The binder, a nanobody, covered a patch of β-strands and part of an arginine-rich helix on the ribonuclease P protein component from Microbacteriaceae. The structures and binding effects described here all came from computation rather than measurement.

Target sequence: MGTPHSIVYLRARDSGAPTRFGFIVAKTVGNAVTRNLVRRRLRSVGRDVLATHATGVDVVIRALPGSPEVSWATLHEEISAGIDRGVKKQ

Starting binder sequence: DVQLVESGGGLVQPGGSLRLSCAASGRTVSRYTMGWFRQAPGKAREFVVAIDRNGDTLDAVSLEGRFTISRDNAKNTVYLQINSLRPEDTAVYYCASPLKNSDFPGVLPEDYAYWGQGTLVTVSS

The predicted pose of the binder on its target:
Amino acid sequence: MGTPHSIVYLRARDSGAPTRFGFIVAKTVGNAVTRNLVRRRLRSVGRDVLATHATGVDVVIRALPGSPEVSWATLHEEISAGIDRGVKKQ
Amino acid sequence: DVQLVESGGGLVQPGGSLRLSCAASGRTVSRYTMGWFRQAPGKAREFVVAIDRNGDTLDAVSLEGRFTISRDNAKNTVYLQINSLRPEDTAVYYCASPLKNSDFPGVLPEDYAYWGQGTLVTVSS
């Protein structure tokens, strides 16, 4: 599932297995300082997603170029919506 | 035939650091996804971190950035740097690689085909 600033990879689980959330911040996103900022934001988003989807999915987020330039709230909204769309298509 | 051999495990104190190594043969670490998993006593094998052929890392949210993967292509070896060690990090750590590269980054043990024997890390108070 694509969003303006990230790609959301989803895989549904057949069991009540715990949801796993991971992320990829490629070198094309920016320098080390910029990438660490994006990583910190993605960790925060992942914690919130795990609270609402505790079981049943694997989620991996790939940050896109431009993601450091949007607010944390914008990134959170985009990723949450992408996950919700992916879950509903299950 | 792919072989992965982990080393570097041992007994460490809380707050310490440790670097694990995974020497590979039969597969070039710069051309395939390489990952680390761990298994604590009585628990399922848990994804830690991976690095793909582009050098991009796949990080697990639950581990809060204390685990860093790197590789040395000349030695065909992958490393796991573990910082700020805690008793809950006690586990057998496994190096792994999937059967083939994939667009969906693998975070489950079943996404990986090749496994090392594991190296034990014990963090005691």
């Amino acid at each position: 599932m694509g969003t303006p600033h990230s790609i959301v990879y989803l895989r549904a689980r057949d069991s009540g297995a715990p949801t796993r959330f991971g992320f990829i911040v490629a070198k094309t996103v920016g320098n080390a300082v910029t990438r660490n900022l994006v990583r910190r934001r993605l960790r925060s988003v992942g914690r919130d997603v795990l609270a609402t989807h505790a079981t049943g999915v694997d989620v991996v987020i790939r940050a896109l170029p431009g993601s450091p330039e949007v607010s944390w709230a914008t990134l959170h909204e985009e990723i949450s919506a992408g996950i919700d769309r992916g879950v509903k298509k299950q | 035939d792919v072989q992965l051999v982990e080393s570097g495990g041992g007994l460490v104190q809380p707050g310490g650091s440790l670097r694990l190594s995974c020497a590979a043969s039969g597969r070039t670490v710069s051309r395939y996804t390489m990952g680390w998993f761990r298994q604590a006593p009585g628990k399922a094998r848990e994804f830690v971190v991976a690095i793909d052929r582009n050098g991009d890392t796949l990080d697990a949210v639950s581990l809060e950035g204390r685990f860093t993967i790197s590789r040395d292509n000349a030695k065909n070896t992958v490393y796991l740097q573990i910082n700020s060690l805690r008793p809950e990090d006690t586990a057998v750590y496994y190096c792994a690689s999937p059967l083939k590269n994939s667009d969906f980054p693998g975070v489950l043990p079943e996404d990986y085909a090749y496994w090392g024997q594991g190296t034990l890390v014990t963090v005691s108070s």

Residues were numbered sequentially along each chain, not by an antibody scheme. Binder Asp59 in CDR2 and Val61 in the framework formed backbone hydrogen bonds with target Phe23 and Phe21, respectively, while CDR3 lay across the neighboring strands. Each mutant was built from and compared with the reference, the best design so far, beginning with this one.

The first mutant combined D56S in CDR2 with D103R and E110Y in CDR3. Binder Asp56 had rested on target Ala26 and formed a salt bridge with target Arg62, while binder Asp103 and Glu110 had grazed target Tyr9 and Arg13, respectively. Predicted affinity decreased relative to the reference. The mutant could not be placed reliably on the target. Removing three acids and adding an arginine may have been a poor match for so basic a surface.

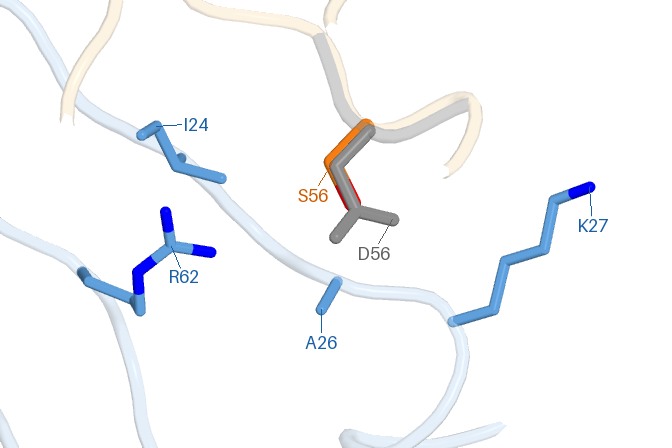
D56S laid onto the reference pose near target Ile24, Ala26, Lys27 and Arg62, with the old side chain gray, the new one orange and target residues blue. These views use one predicted model apiece and draw its polar contacts as dashes; the text goes by what most predictions agree on, which may be fewer bonds.

Next came D103T, F104T and E110V. Binder Phe104 had lain against target Tyr9, Leu10 and Arg11, whereas the two acids had made only glancing contact. Under these mutations, computed affinity moved downward. No dependable pose emerged, so losing the aromatic ring and losing negative charge both remained possible causes.

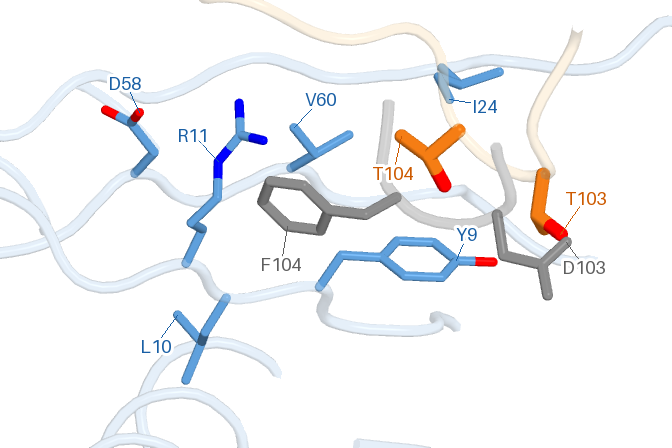
F104T and D103T near target Tyr9, Leu10 and Arg11.

F104W, E110Y and D111Y changed the same ring, the glutamate near target Arg13, and binder Asp111, which had paired with target Arg11. Predicted binding stayed about where it was, and the reference was kept. Binder Trp104 retained the ring's three partners and Tyr110 hydrogen-bonded to target Arg11, but binder Tyr111 found no lasting contact. A larger aromatic at position 104 seemed tolerable in this combination.

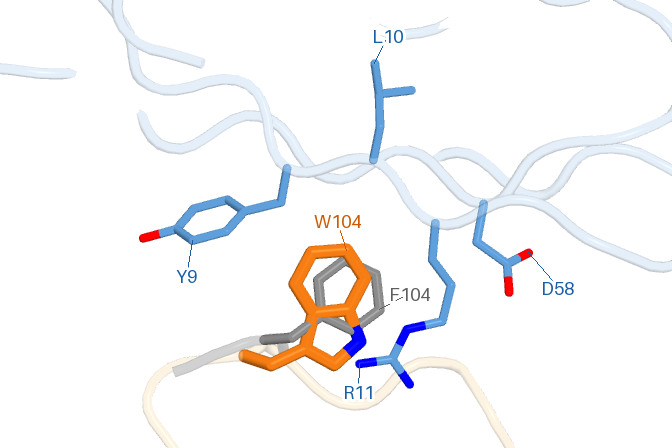
F104W beside target Tyr9, Leu10, Arg11 and Asp58.

The following mutant carried D56L, L58R and D103N. Binder Leu58 in CDR2 had nestled against target Gly22, Phe23, Ile24 and Val60, and the two aspartates had faced target Arg62 and Tyr9. Modelled affinity decreased relative to the reference, and the binding geometry was uncertain. An arginine on that nonpolar patch could have been costly, as could the removal of two acids.

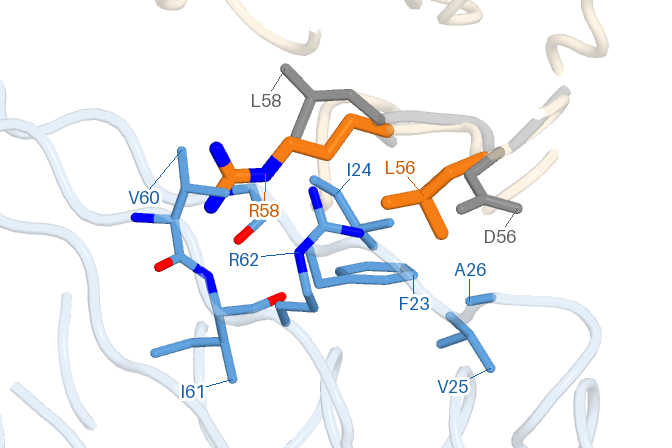
L58R and D56L laid onto the reference pose near target Phe23, Ile24, Ala26, Val60 and Arg62.

D59S, F104W and V107D were tried together. Besides the ring on target Tyr9, they altered binder Asp59, salt-bridged to target Arg39, and binder Val107, which had leaned on target Arg20 and Asp58. Expected affinity moved downward, with no trustworthy pose. Since Trp104 had been tolerated before, suspicion fell on removing the salt bridge or putting an acid near target Asp58.

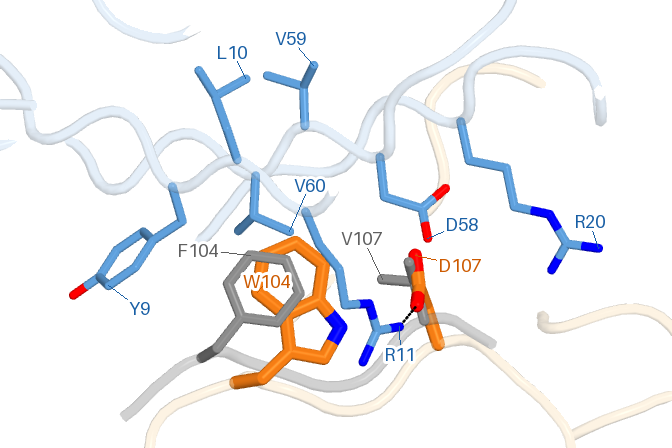
F104W and V107D with target Tyr9, Arg11, Arg20, Asp58 and Val60.

Another mutant introduced R53K, P105G and V107L. Binder Arg53 had made no lasting contact, binder Pro105 had touched target Ile24 and Val60, and binder Val107 had reached target Arg20 and Asp58. Predicted binding got far better, and this became the reference. Binder Leu107 kept the valine's partners and added target Phe21, Gly22 and Val60, while Lys53 and Gly105 of the binder held no steady contact. The longer side chain probably filled the strand surface more fully, perhaps helped by a more flexible loop, though no mutation was tested alone.

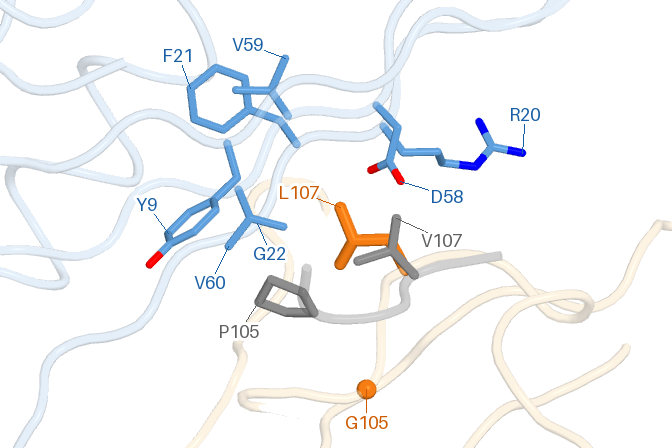
V107L and P105G near target Arg20, Phe21, Gly22, Asp58 and Val60.

V29I, N54D and P109D changed one residue in each CDR, none previously in steady contact with the target. Computed affinity increased relative to the reference, and all three were carried forward. Binder Asp54 made a backbone hydrogen bond to target Lys27 and binder Asp109 formed a salt bridge with target Arg20, while the new isoleucine stayed out of the interface. The added acids plausibly complemented the target's positive charge.

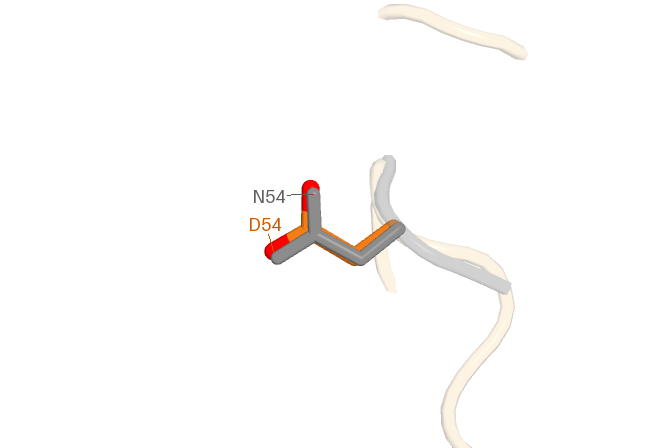
N54D on the binder, with no target residue near enough to draw.

L58I, L107M and L108T replaced three binder leucines. The first had covered target Gly22 through Ile24 and Val60, the second target Arg20, Phe21 and Val60, and the third target Arg20 and Asp58. Under this set, predicted affinity moved sharply downward. Binder Ile58 kept only target Ile24, and binder Thr108 only target Arg20, although the methionine preserved its predecessor's contacts. Target Arg11 switched its salt bridge from binder Glu110 to Asp111. Poorer packing may have contributed, but no single mutation could be blamed.

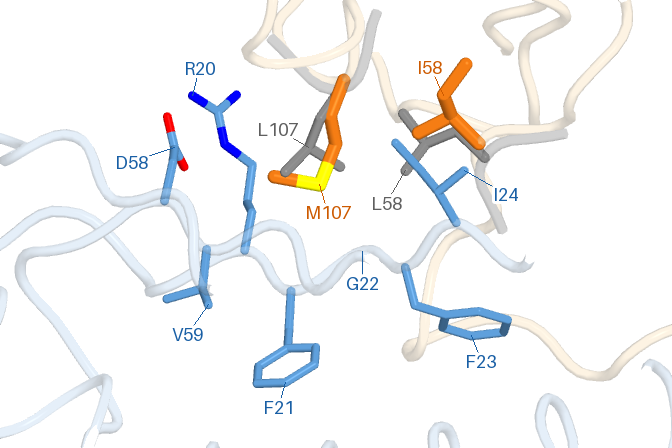
L107M and L58I along target Arg20 through Ile24.

T57I, F104Y and L108D followed. Binder Thr57 had brushed target Phe23 through Val25 and Arg39. Binder Phe104 by now spanned target Tyr9, Leu10, Arg11, Asp58 and Val60, and binder Leu108 lay on target Arg20 and Asp58. Modelled binding got worse. The isoleucine remained peripheral, and binder Tyr104 hydrogen-bonded to target Arg11 but left target Leu10 and Asp58. Binder Asp108 took over the bridge to target Arg20 from binder Asp109 and sat near target Asp58, so it probably added repulsion for little gain.

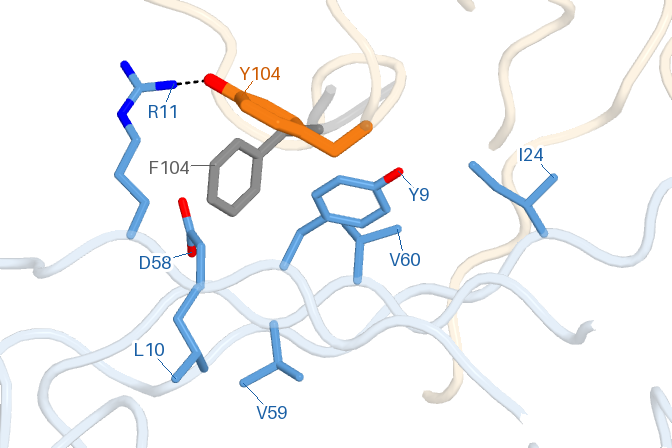
F104Y among target Tyr9, Leu10, Arg11, Asp58 and Val60.

D52E, L108D and E110Y were then combined. Binder Asp52 had skimmed target Arg62, and the leucine had covered target Arg20 and Asp58. Binder Glu110 had bridged target Arg11 and Arg20, despite lying near target Asp58. Predicted affinity decreased relative to the reference. Binder Glu52 gained a salt bridge to target Arg62, but the tyrosine held no contact. Binder Asp108 again displaced its neighbor from target Arg20 and approached target Asp58, strengthening the suspicion that an acid fitted poorly there.

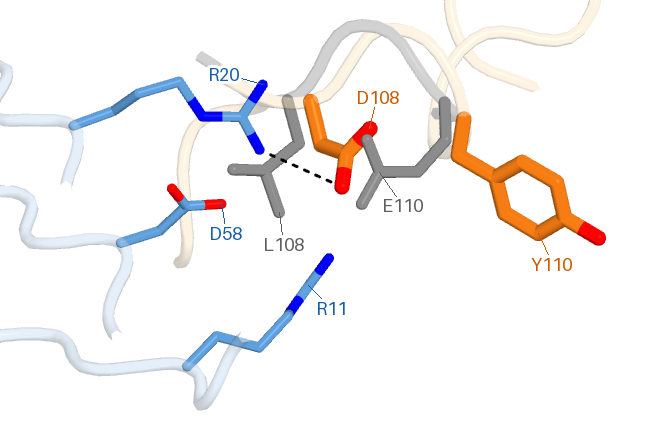
L108D and E110Y with target Arg11, Arg20 and Asp58.

The next mutant held K53R, L99K and L107V. Of the original binder residues, only Leu107 had steadily engaged the target, at Arg20, Phe21 and Val60. Computed affinity moved far downward. Binder Val107 fell short of target Phe21, binder Leu63 lost a backbone hydrogen bond to target Arg43, and binder Glu110 lost its bridge to target Arg11. With the other two mutated positions still out of contact, the shortened side chain was the likeliest cause.

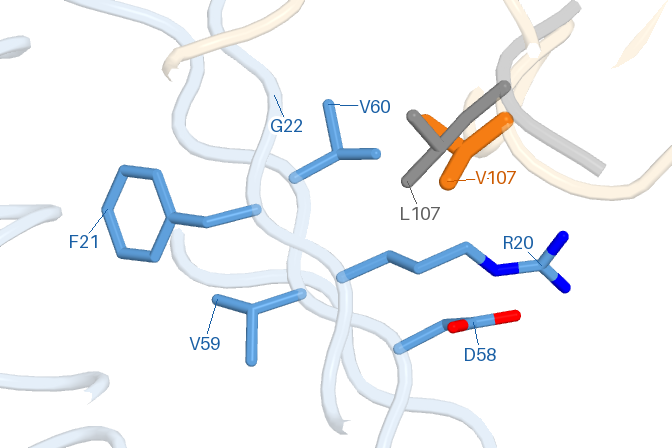
L107V beside target Arg20, Phe21 and Val60.

L58I, D103S and E110Y altered the binder leucine on target Gly22 through Ile24 and Val60, the aspartate on target Tyr9, and the glutamate bridging target Arg11 and Arg20. When it came to this mutant, predicted binding got far worse. The isoleucine touched only target Ile24, the serine stayed on target Tyr9, and the tyrosine merely grazed the arginines. Binder Leu107 also slipped off target Phe21. Lost salt bridges and looser packing probably both mattered.

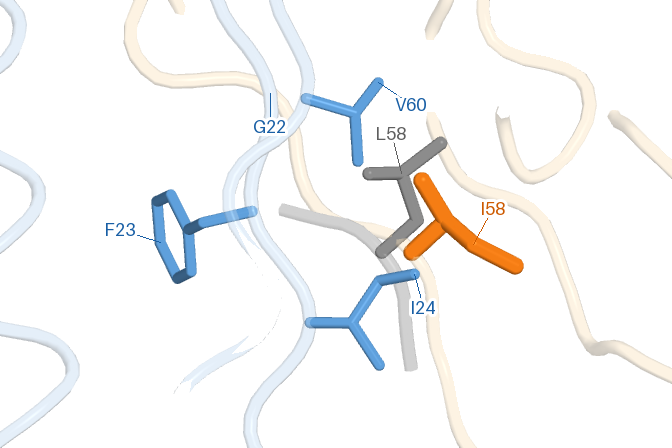
L58I with target Gly22, Phe23, Ile24 and Val60.

D59L, L107F and D109E came next. Binder Asp59 and Asp109 had paired with target Arg39 and Arg20, respectively, and binder Leu107 had rested on target Arg20, Phe21 and Val60. Expected affinity roughly matched the reference, which was retained. Binder Leu59 kept the backbone bond to target Phe23 and packed against target Arg39. Binder Phe107 added target Gly22, while the glutamate made no lasting contact. Extra packing may have offset the two lost salt bridges.

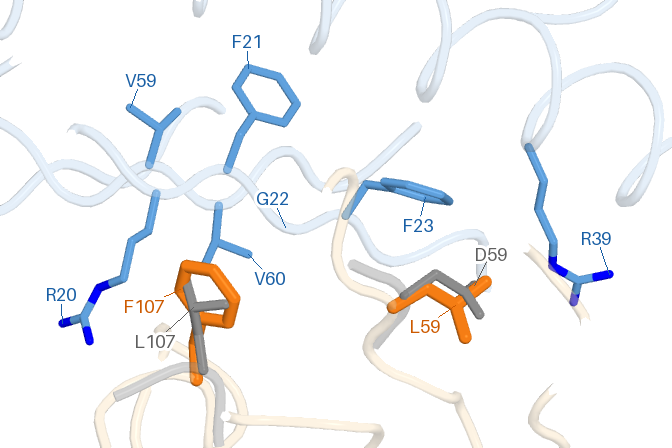
L107F and D59L near target Arg20, Phe21, Gly22, Phe23 and Arg39.

I29V, D54N and L107V restored three starting residues. Binder Ile29 had made no steady contact, binder Asp54 had bonded to target Lys27, and binder Leu107 had covered target Arg20, Phe21 and Val60. Under these reversions, modelled affinity moved steeply downward. The asparagine only brushed target Lys27, and the valine kept only target Val60. This second large predicted loss with valine suggested that reach at position 107 mattered, though losing the acid may have contributed.

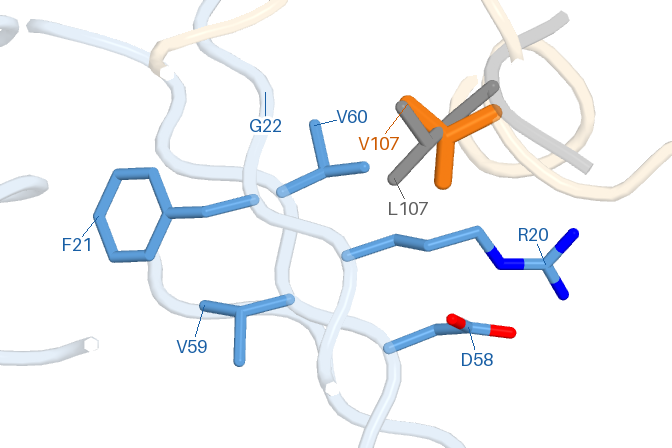
L107V near target Arg20, Phe21, Gly22 and Val60.

L58T, P98N and L99K changed the binder leucine on target Gly22, Phe23, Ile24 and Val60, plus two CDR3 residues without steady contacts. Predicted binding got better, and the mutant became the reference. Binder Thr58 touched only target Ile24, and the CDR3 pair stayed out of contact. Elsewhere, binder Val61 gained target Gly22 and binder Phe104 gained target Val59. The contacts did not readily explain the gain, since isoleucine at position 58 had shown the same reduced footprint in two much poorer mutants.

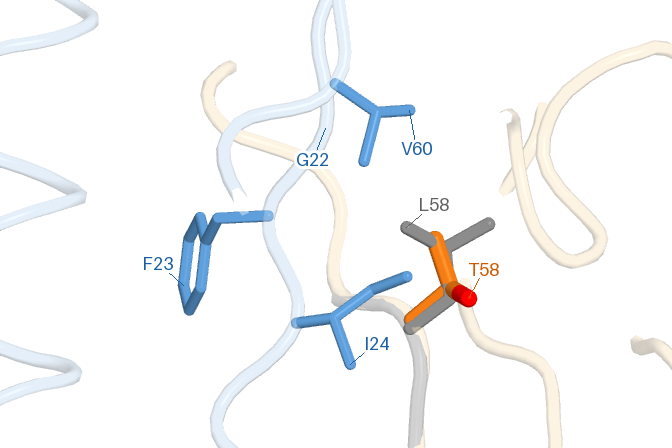
L58T beside target Gly22, Phe23, Ile24 and Val60.

D56Q, D103M and L108E were applied to that reference. Binder Asp56 had touched target Ala26 and hydrogen-bonded to the backbone of target Lys27. Binder Asp103 had lain on target Tyr9, and binder Leu108 on target Arg20 and Asp58. Computed affinity decreased greatly. The binder adopted a different pose, with the glutamine on target Arg11, the methionine on target Arg20 and the glutamate bridging target Arg62. One or more of the replaced residues had presumably helped to set the earlier orientation.

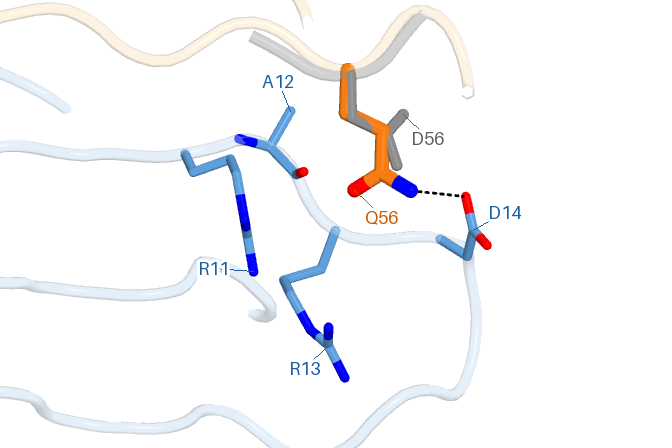
D56Q near target Arg11, Ala12, Arg13 and Asp14, with the reference binder laid onto the mutant's pose.

Y32D, N101S and D103E changed two binder residues lacking steady contacts, in CDR1 and CDR3, and the aspartate on target Tyr9. Predicted affinity hardly moved, and the reference stood. Binder Glu103 still rested on target Tyr9 and the other two stayed out of contact, consistent with a largely preserved interface, although binder Phe104 no longer reached target Val59.

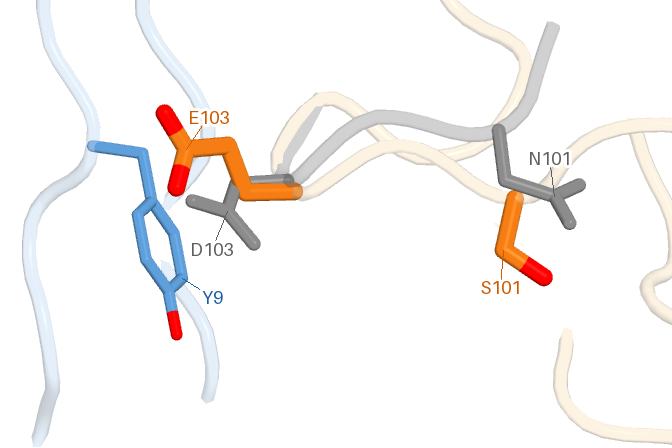
D103E and N101S with target Tyr9.

The best design overall carried V29I, R53K, N54D, L58T, P98N, L99K, P105G, V107L and P109D. Its predicted binding was far better than that of the starting nanobody, and its interface was modelled with confidence.

Final binder sequence: DVQLVESGGGLVQPGGSLRLSCAASGRTISRYTMGWFRQAPGKAREFVVAIDKDGDTTDAVSLEGRFTISRDNAKNTVYLQINSLRPEDTAVYYCASNKKNSDFGGLLDEDYAYWGQGTLVTVSS

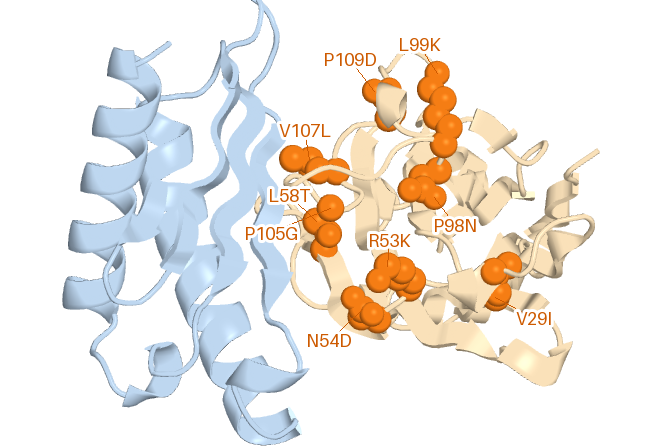
The whole final complex, with the target pale blue, the binder pale orange and side chains differing from the start as orange spheres.

The predictions favored a binder that paired its backbone with target Phe21 and Phe23 through positions 61 and 59, and laid nonpolar CDR3 side chains across the strands. Binder position 107 appeared to need enough reach to meet target Phe21, with leucine retained and phenylalanine tolerated in one combination. Phenylalanine suited position 104, over target Tyr9 through Arg11, and leucine suited position 108, while threonine sufficed at position 58 against target Ile24. Around this core the models favored acids: binder Asp56 by target Lys27, binder Asp59 facing target Arg39, binder Asp103 or Glu103 on target Tyr9, and binder Asp109 and Glu110 at target Arg20, with the glutamate also reaching target Arg11. Because mutations always came in groups, the things to avoid remained inferences: valine at 107, an acid at 107 or 108 near target Asp58, loss of the ring at 104, isoleucine or arginine at 58, and replacement of the aspartate at 56.